Engineer: The target is an HPF/RaiA family ribosome-associated protein from Alphaproteobacteria, with this sequence: METEPHIVFEGLDPSEFLQSRIRSEIEKLERFFGRLTSARVVLSKPHKRRQHGDLYAISVHLAMPDGREVHVTRNPPTDHAHEDAHVALRDAFAAARRKLQDEARKMRGDVKPHETAPEALVSAIVAEQDYGFLESADGREIYFHKNSVANGGFAKLAVGARVTYSETLGEKGPQATFVRPL

The starting design is a 72-residue minibinder: GEEEEEEEAEFEPEAFRELAIIFMNFYDEYRQLGLDDNEELVEHFRAQYGSQYGDELIREVIEVVFEFLEDQ

Folding the sequences together gives this model.
């Protein structure tokens, strides 16, 4: 990163331990997603007048060389508190990682996975060649290899079996990354 | 001379980052299915990407990225 991260404490004294943690989290992100052009992190302590207001709010803003930006804001839940700032920072940077991961997926042209695991039926098994096909609920044909089946379950699969699966776009079309028999 | 580029036999920073993101996606998708066997996850990753990438790069990515994801 070409500039120092901008770390701001609001409603609490600066902490060397928290600053070190924030710098470490940013360095971890740069290791995987490449150099960031800027980072701004605001750690705030809520108003003291609330009995439930001793919670940390966190804002993370990251900028990438191509001009794209990632923003994370983690305000305390109304009834759940992260009274530990380290936990709140961990959660915020996990959200930042997922957003950076999504941006990387978009740049590659990959489709974002469904929020819940889709289901399919095994439509064919070619046991001698260690592969098969699934038919998704919308009628698409999805390739899978024996090695994609959880717990070594390929030999127990039959045509018509129900499975959950994860999918990726391969060179020759959709293929399953993981297959779990239901 | 013999000062040829040996870095092509070592992993490039871009190759590391590309494979790291692939592993992160792989990890998330595995967990989404309700699976939690870390040894199986690693076995599947090696099986699907081992022929495309060198063994040293695969091992490095698994070690570094897996530790990072488990700390979150």
């Amino acid at each position: 990163m070409e500039t120092e991260p901008h770390i701001v404490f609001e409603g609490l004294d600066p902490s060397e331990f928290l600053q070190s943690r924030i710098r470490s989290e940013i360095e971890k992100l740069e290791r995987f997603f490449g150099r960031l052009t800027s980072a701004r992190v605001v750690l705030s302590k809520p108003h003291k007048r609330r009995q439930h207001g001793d919670l940390y709010a966190i804002s993370v803003h990251l900028a990438m060389p191509d001009g794209r930006e990632v923003h994370v804001t983690r305000n305390p839940p109304t009834d759940h508190a992260h009274e530990d700032a380290h936990v709140a920072l961990r959660d915020a940077f996990a959200a930042a990682r997922r957003k950076l991961q999504d941006e990387a997926r978009k740049m590659r042209g990959d489709v974002k996975p469904h929020e819940t695991a889709p289901e399919a039926l095994v439509s064919a098994i070619v046991a001698e060649q260690d592969y098969g096909f699934l038919e998704s609920a919308d009628g698409r044909e999805i390739y899978f290899h024996k090695n994609s089946v959880a717990n070594g379950g390929f030999a127990k699969l039959a045509v018509g079996a129900r499975v959950t699966y994860s999918e990726t776009l391969g060179e020759k079309g959709p293929q399953a990354t993981f297959v779990r028999p239901l | 001379g013999e000062e040829e580029e040996e870095e092509e036999a070592e992993f490039e920073p871009e190759a590391f980052r590309e494979l790291a993101i692939i592993f992160m996606n792989f990890y998330d998708e595995y967990r989404q299915l309700g699976l939690d066997d870390n040894e199986e996850l690693v076995e599947h990753f090696r099986a699907q990407y081992g022929s495309q990438y060198g063994d040293e790069l695969i091992r490095e990515v698994i070690e570094v990225v897996f530790e990072f994801l488990e700390d979150q």

What is its site like?

Analyst: It spans a helical face, where the target's F32 and F33 lie among basic side chains such as R31, R97 and R108, and a surface of strands and loops around its F178. All structures and outcomes here are computed, not measured.

Engineer: What comes of I22→Q in the binder's first helix, with Q72→L at its C-terminus?

Analyst: The variant ranks lower, so the starting design remains the incumbent. I22 only grazes target R108, and glutamine does little more, brushing R108 and D110. Q72 rests against target A94 and hydrogen-bonds to R97. Leucine instead meets target R90 and makes a backbone hydrogen bond with target R21. Losing the R97 bond may matter, but the two changes cannot be separated.

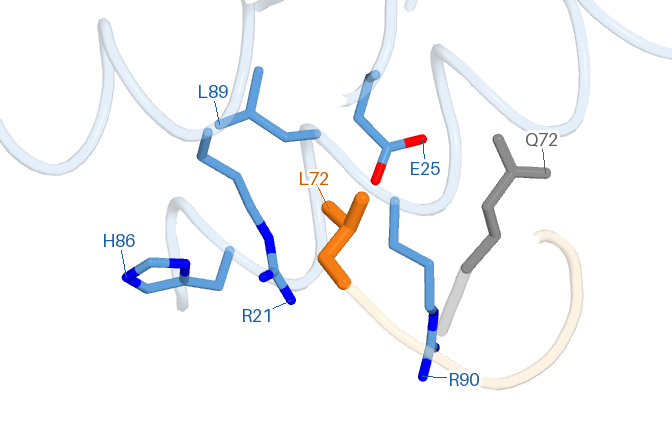
Q72→L near target R21 and R90, with the old binder laid onto the new pose, the old side chain gray, the new one orange and target residues blue. These views use one predicted model apiece and draw its polar contacts as dashes; the discussion ignores those that don't recur across predictions.

Engineer: And R17→D, in the first helix?

Analyst: A large predicted loss. R17 lies along target R31, F32, F33 and G34, where a helix ends. With aspartate, the binder has no reliable placement. A short acid may be poorly suited to the backbone carbonyls exposed at a helix end.

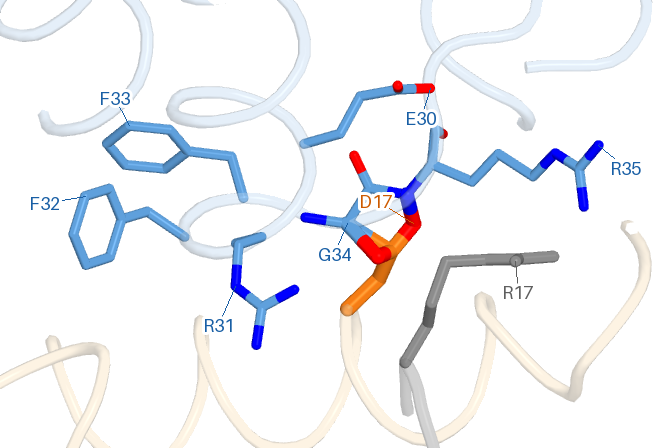
R17→D beside target R31, F32, F33 and G34.

Engineer: How about L33→F in the first helix with L69→F in the third?

Analyst: Predicted affinity is much lower. At binder position 33, the ring still meets target A117, T164 and Y165, but trades F178 for S166 and loses the backbone hydrogen bond to R180. Position 69 keeps touching target R97, although binder D28 loses its salt bridge there. The bulkier rings may disturb the fit, but neither can be blamed alone.

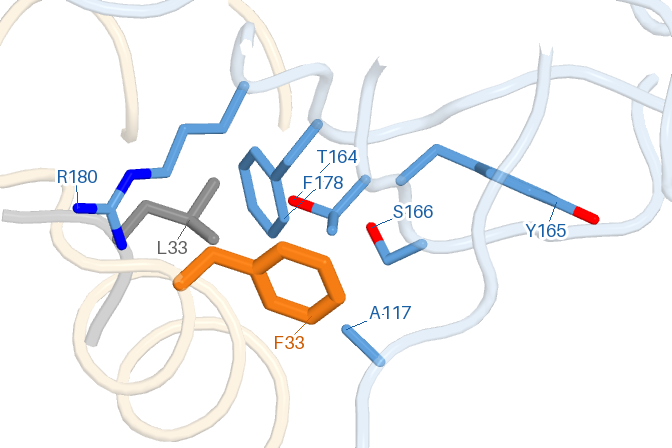
L33→F among target A117, T164, Y165 and F178.

Engineer: What about I22→Y and E29→Y, both in the first helix?

Analyst: That pair ranks far lower. In the incumbent, I22 is at the fringe of target R108 and E29 lies against target S166. The variant yields no dependable arrangement, so crowding by the tyrosines is only a guess.

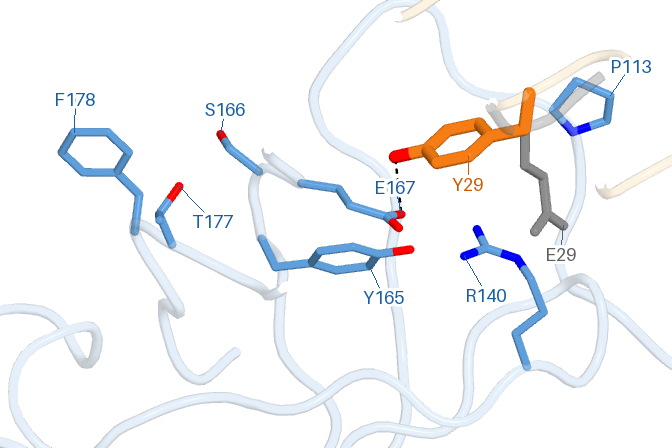
E29→Y near target S166, E167 and F178.

Engineer: What does F16→M do in that helix?

Analyst: It brings a predicted loss. F16 sits against target F32, while methionine finds no lasting partner, suggesting that a rigid ring fits better. Elsewhere, binder D71 gains a salt bridge to target K28, and binder Q72 loses its hydrogen bond to target R97.

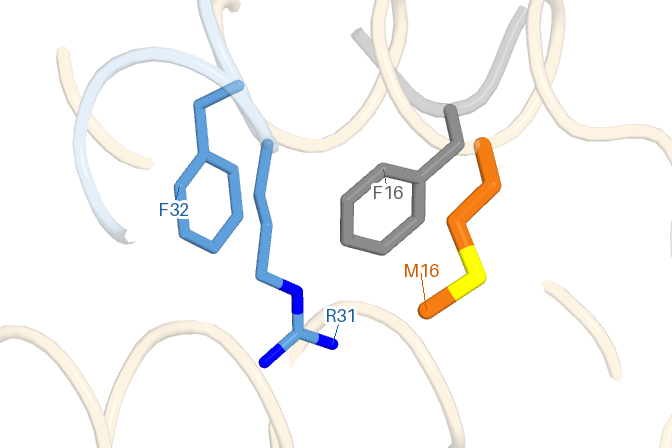
F16→M beside target R31 and F32.

Engineer: Back at position 17, how does R17→F fare?

Analyst: Predicted affinity is far lower. Arginine's contacts along target R31 to G34 give way to an uncertain pose. Despite the target's nearby aromatic rings, this position seems to need something more flexible or polar.

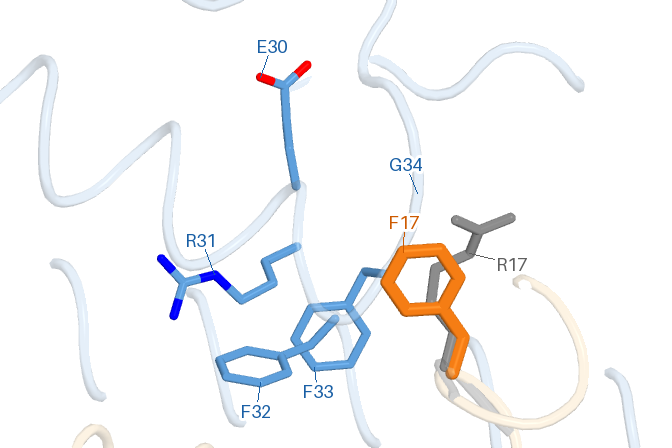
R17→F near target R31 to G34, with the variant laid onto the earlier design's pose.

Engineer: And M24→V, midway along the first helix?

Analyst: It ranks much lower. M24 reaches both F32 and F33 of the target, and with valine no convincing complex emerges. Valine is shorter, branches near the backbone and favors helices less, so it probably cannot fill the same space.

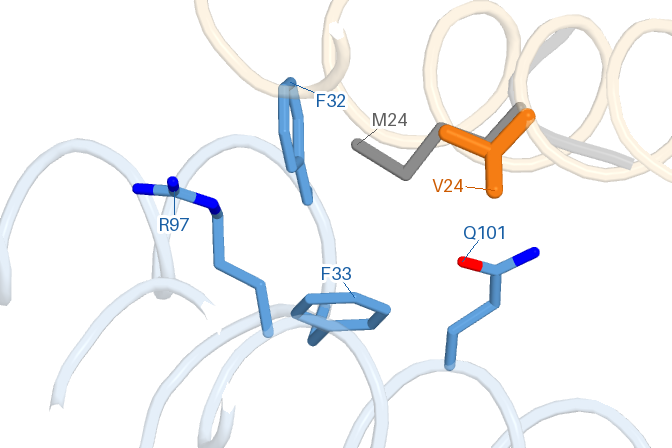
M24→V near target F32, F33, R97 and Q101.

Engineer: What if the change is M24→R?

Analyst: That is also a large predicted loss, and the pose is again unreliable. Arginine has length, but would put a positive charge against the target's two rings, close to its R97. Together, these variants suggest that position 24 needs both reach and nonpolar character.

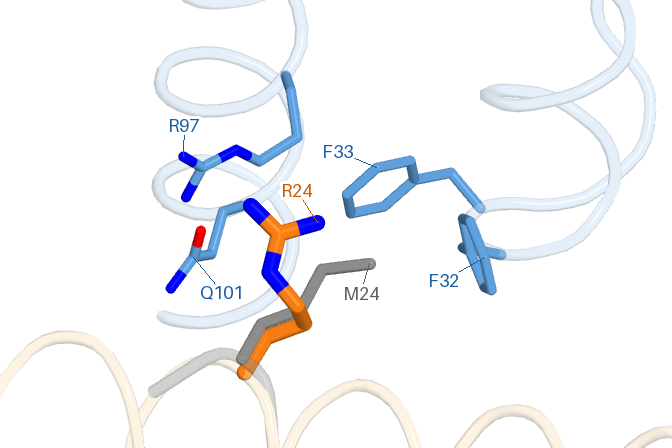
M24→R near target F32, F33 and R97, with the variant laid onto the earlier design's pose.

Engineer: How does L35→K do, in the loop after the first helix?

Analyst: Predicted affinity is lower. Leucine nestles against target A150 and R180, whereas lysine holds no consistent contact. The binder shifts, and its F26, Q32 and L33 lose contacts with target T177, H114 and T164, respectively. Lysine may fit this spot poorly, especially beside a positive arginine.

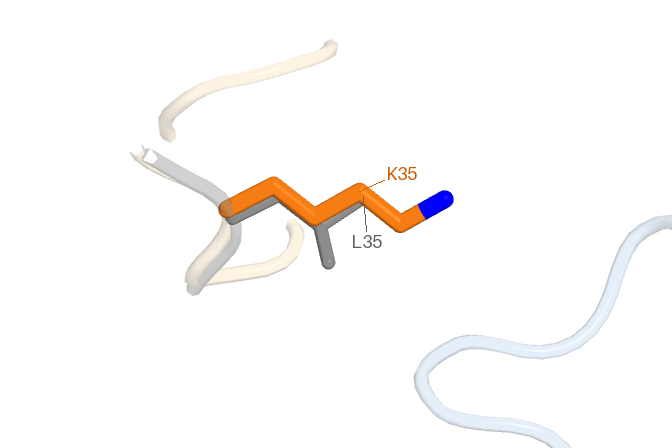
L35→K with the old binder laid onto the new pose and no target residue close enough to draw.

Engineer: And L35→F?

Analyst: It ranks lower too. The ring keeps target R180 but exchanges A150 for F178. Binder F16 and E29 gain contacts, yet L33 loses target T164 and its backbone bond to R180, and binder E40 leaves target A150. Leucine's shape seems to count as well as its hydrophobicity.

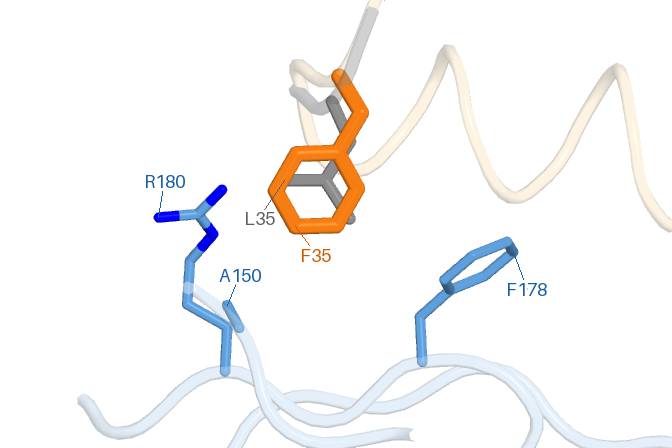
L35→F beside target A150, F178 and R180.

Engineer: What follows from E29→F in the first helix with E40→K in the second?

Analyst: A predicted loss. Position 29 moves from target S166 to L121, S136 and A137. E40 touches target A150 and hydrogen-bonds to the N151 backbone, and lysine keeps neither interaction. The pose shifts, taking binder F26 and Y30 off target F178. That may be the cost, though either change could cause it.

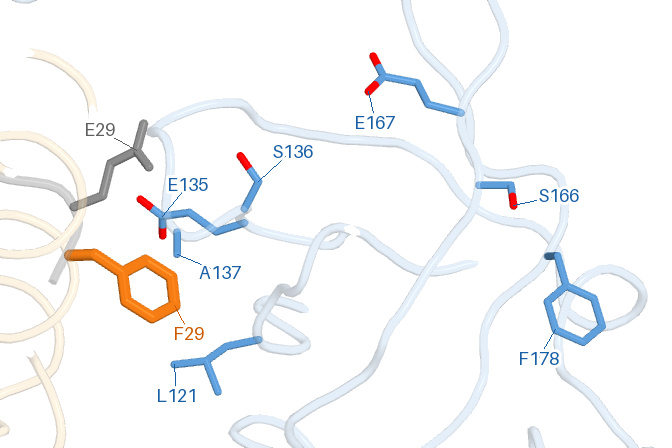
E29→F near target L121, S136, A137 and S166.

Engineer: What about F68→Y, in the third helix?

Analyst: This is a predicted gain, and the variant becomes the incumbent. Both rings lie against target K28, F32 and R97. Binder F16 picks up target R31, while binder A20 loses target F32. A hydroxyl may suit the charged surroundings, but the contacts do not explain the gain.

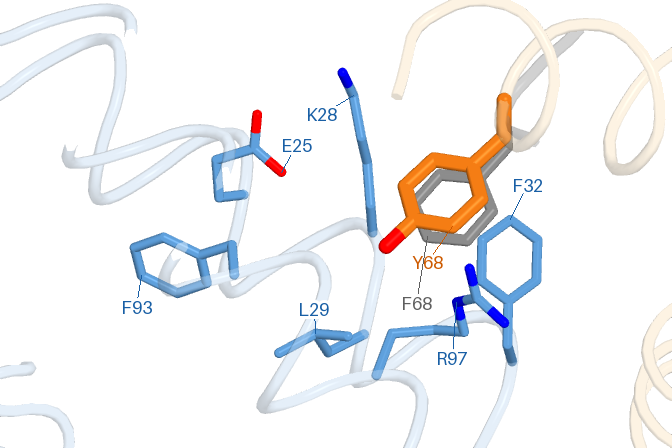
F68→Y among target K28, F32 and R97.

Engineer: With Y68 carried forward, what does R17→Q do in the first helix?

Analyst: Predicted affinity is essentially unchanged, so the incumbent keeps R17. Of arginine's contacts from target R31 to G34, glutamine retains only F32. The positive charge therefore looks dispensable. Given aspartate and phenylalanine, the likely requirement is a flexible polar side chain without negative charge.

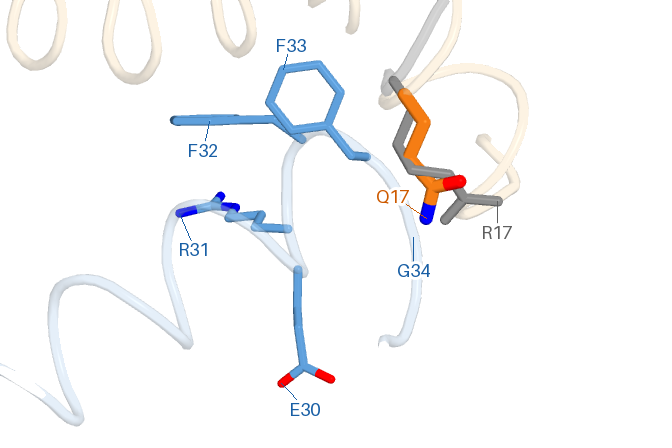
R17→Q beside target R31, F32, F33 and G34.

Engineer: And Q72→W, at the C-terminus?

Analyst: The variant ranks far lower. Tryptophan leans on target R90, giving up glutamine's contact with A94 and hydrogen bond to R97. Binder A20 regains target F32, but binder M24 loses target F33. A bulky end residue may unsettle the fit along the helical face.

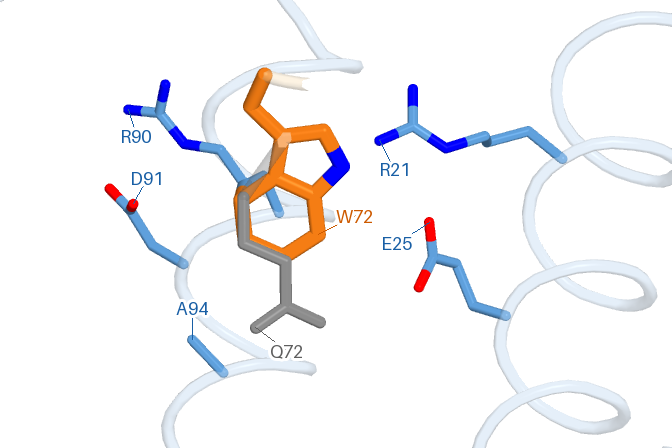
Q72→W near target R90 and A94, with the old binder laid onto the new pose.

Engineer: How about I21→Q in the first helix with Y68→F in the third?

Analyst: Predicted affinity is lower. I21 touches target F33 and A104. Glutamine keeps F33, loses A104, and hydrogen-bonds to target R108 and the F32 backbone. Position 68 keeps its partners. Undoing the earlier tyrosine gain plausibly contributes, so glutamine's own effect is unclear.

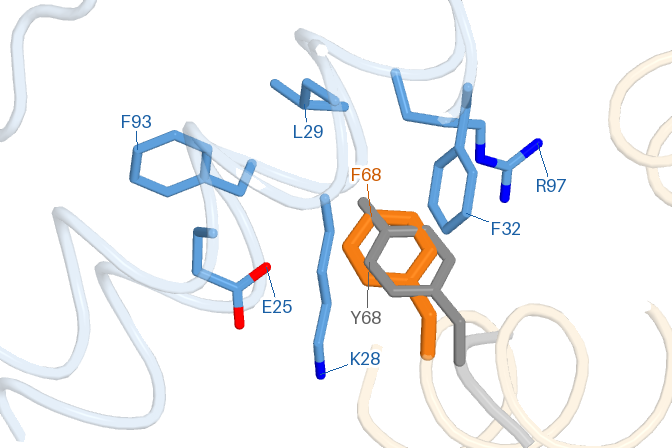
Y68→F among target K28, F32 and R97.

Engineer: What about I22→S in the first helix with V64→E in the third?

Analyst: This variant ranks higher and becomes the incumbent. I22 has no stable contact in the previous incumbent, whereas serine hydrogen-bonds to target R108. V64 rests on target R31 and F32, and glutamate keeps F32 while forming a salt bridge with R31. Binder E18 adds a backbone hydrogen bond with target R108, binder I21 also meets that arginine, and binder A20 returns to target F32. Both changes give an arginine a polar partner, which may explain the gain, but neither is isolated.

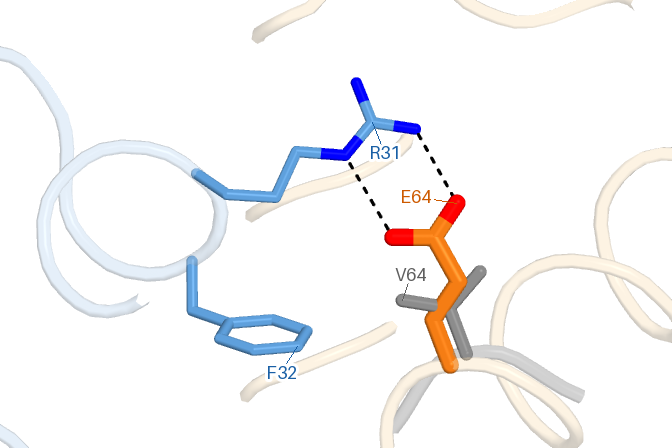
V64→E beside target R31 and F32.

Engineer: Which design is best overall?

Analyst: The one carrying I22→S, V64→E and F68→Y. It ranks far higher than the start, and its interface is predicted with confidence: GEEEEEEEAEFEPEAFRELAISFMNFYDEYRQLGLDDNEELVEHFRAQYGSQYGDELIREVIEEVFEYLEDQ

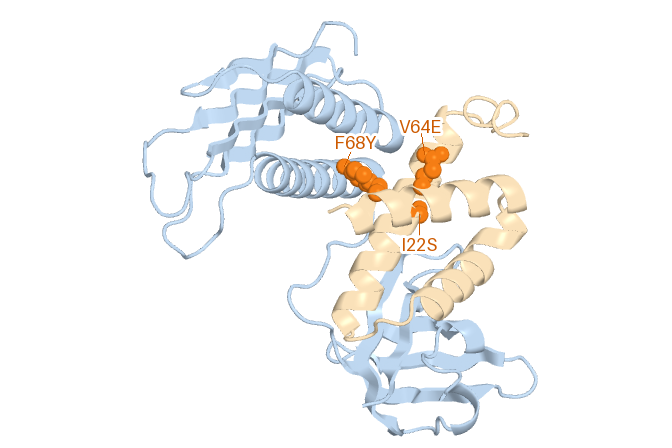
The whole final complex, with the target pale blue, the binder pale orange and side chains that differ from the start as orange spheres.

Engineer: So what does this target want from a binder?

Analyst: The predictions favor closely fitted nonpolar contacts on two aromatic patches, bordered by polar partners. Around target F32 and F33, they favor an aromatic ring at binder position 16, a long nonpolar methionine at 24 and tyrosine at 68, with I21 alongside and arginine or glutamine at 17. Around target F178, the binder uses F26, Y30, L33, L41 and H44, although none is varied alone, and leucine is preferred at neighboring position 35.

At the edges, the favored design pairs binder S22, E64 and Q72 with target R108, R31 and R97, respectively, and binder E40 with the backbone of target N151. The predictions argue against aspartate or phenylalanine at 17, valine or arginine at 24, methionine at 16, lysine or phenylalanine at 35, and tryptophan at 72. They also discourage adding aromatic bulk: every variant that puts a ring where there was none ranks lower.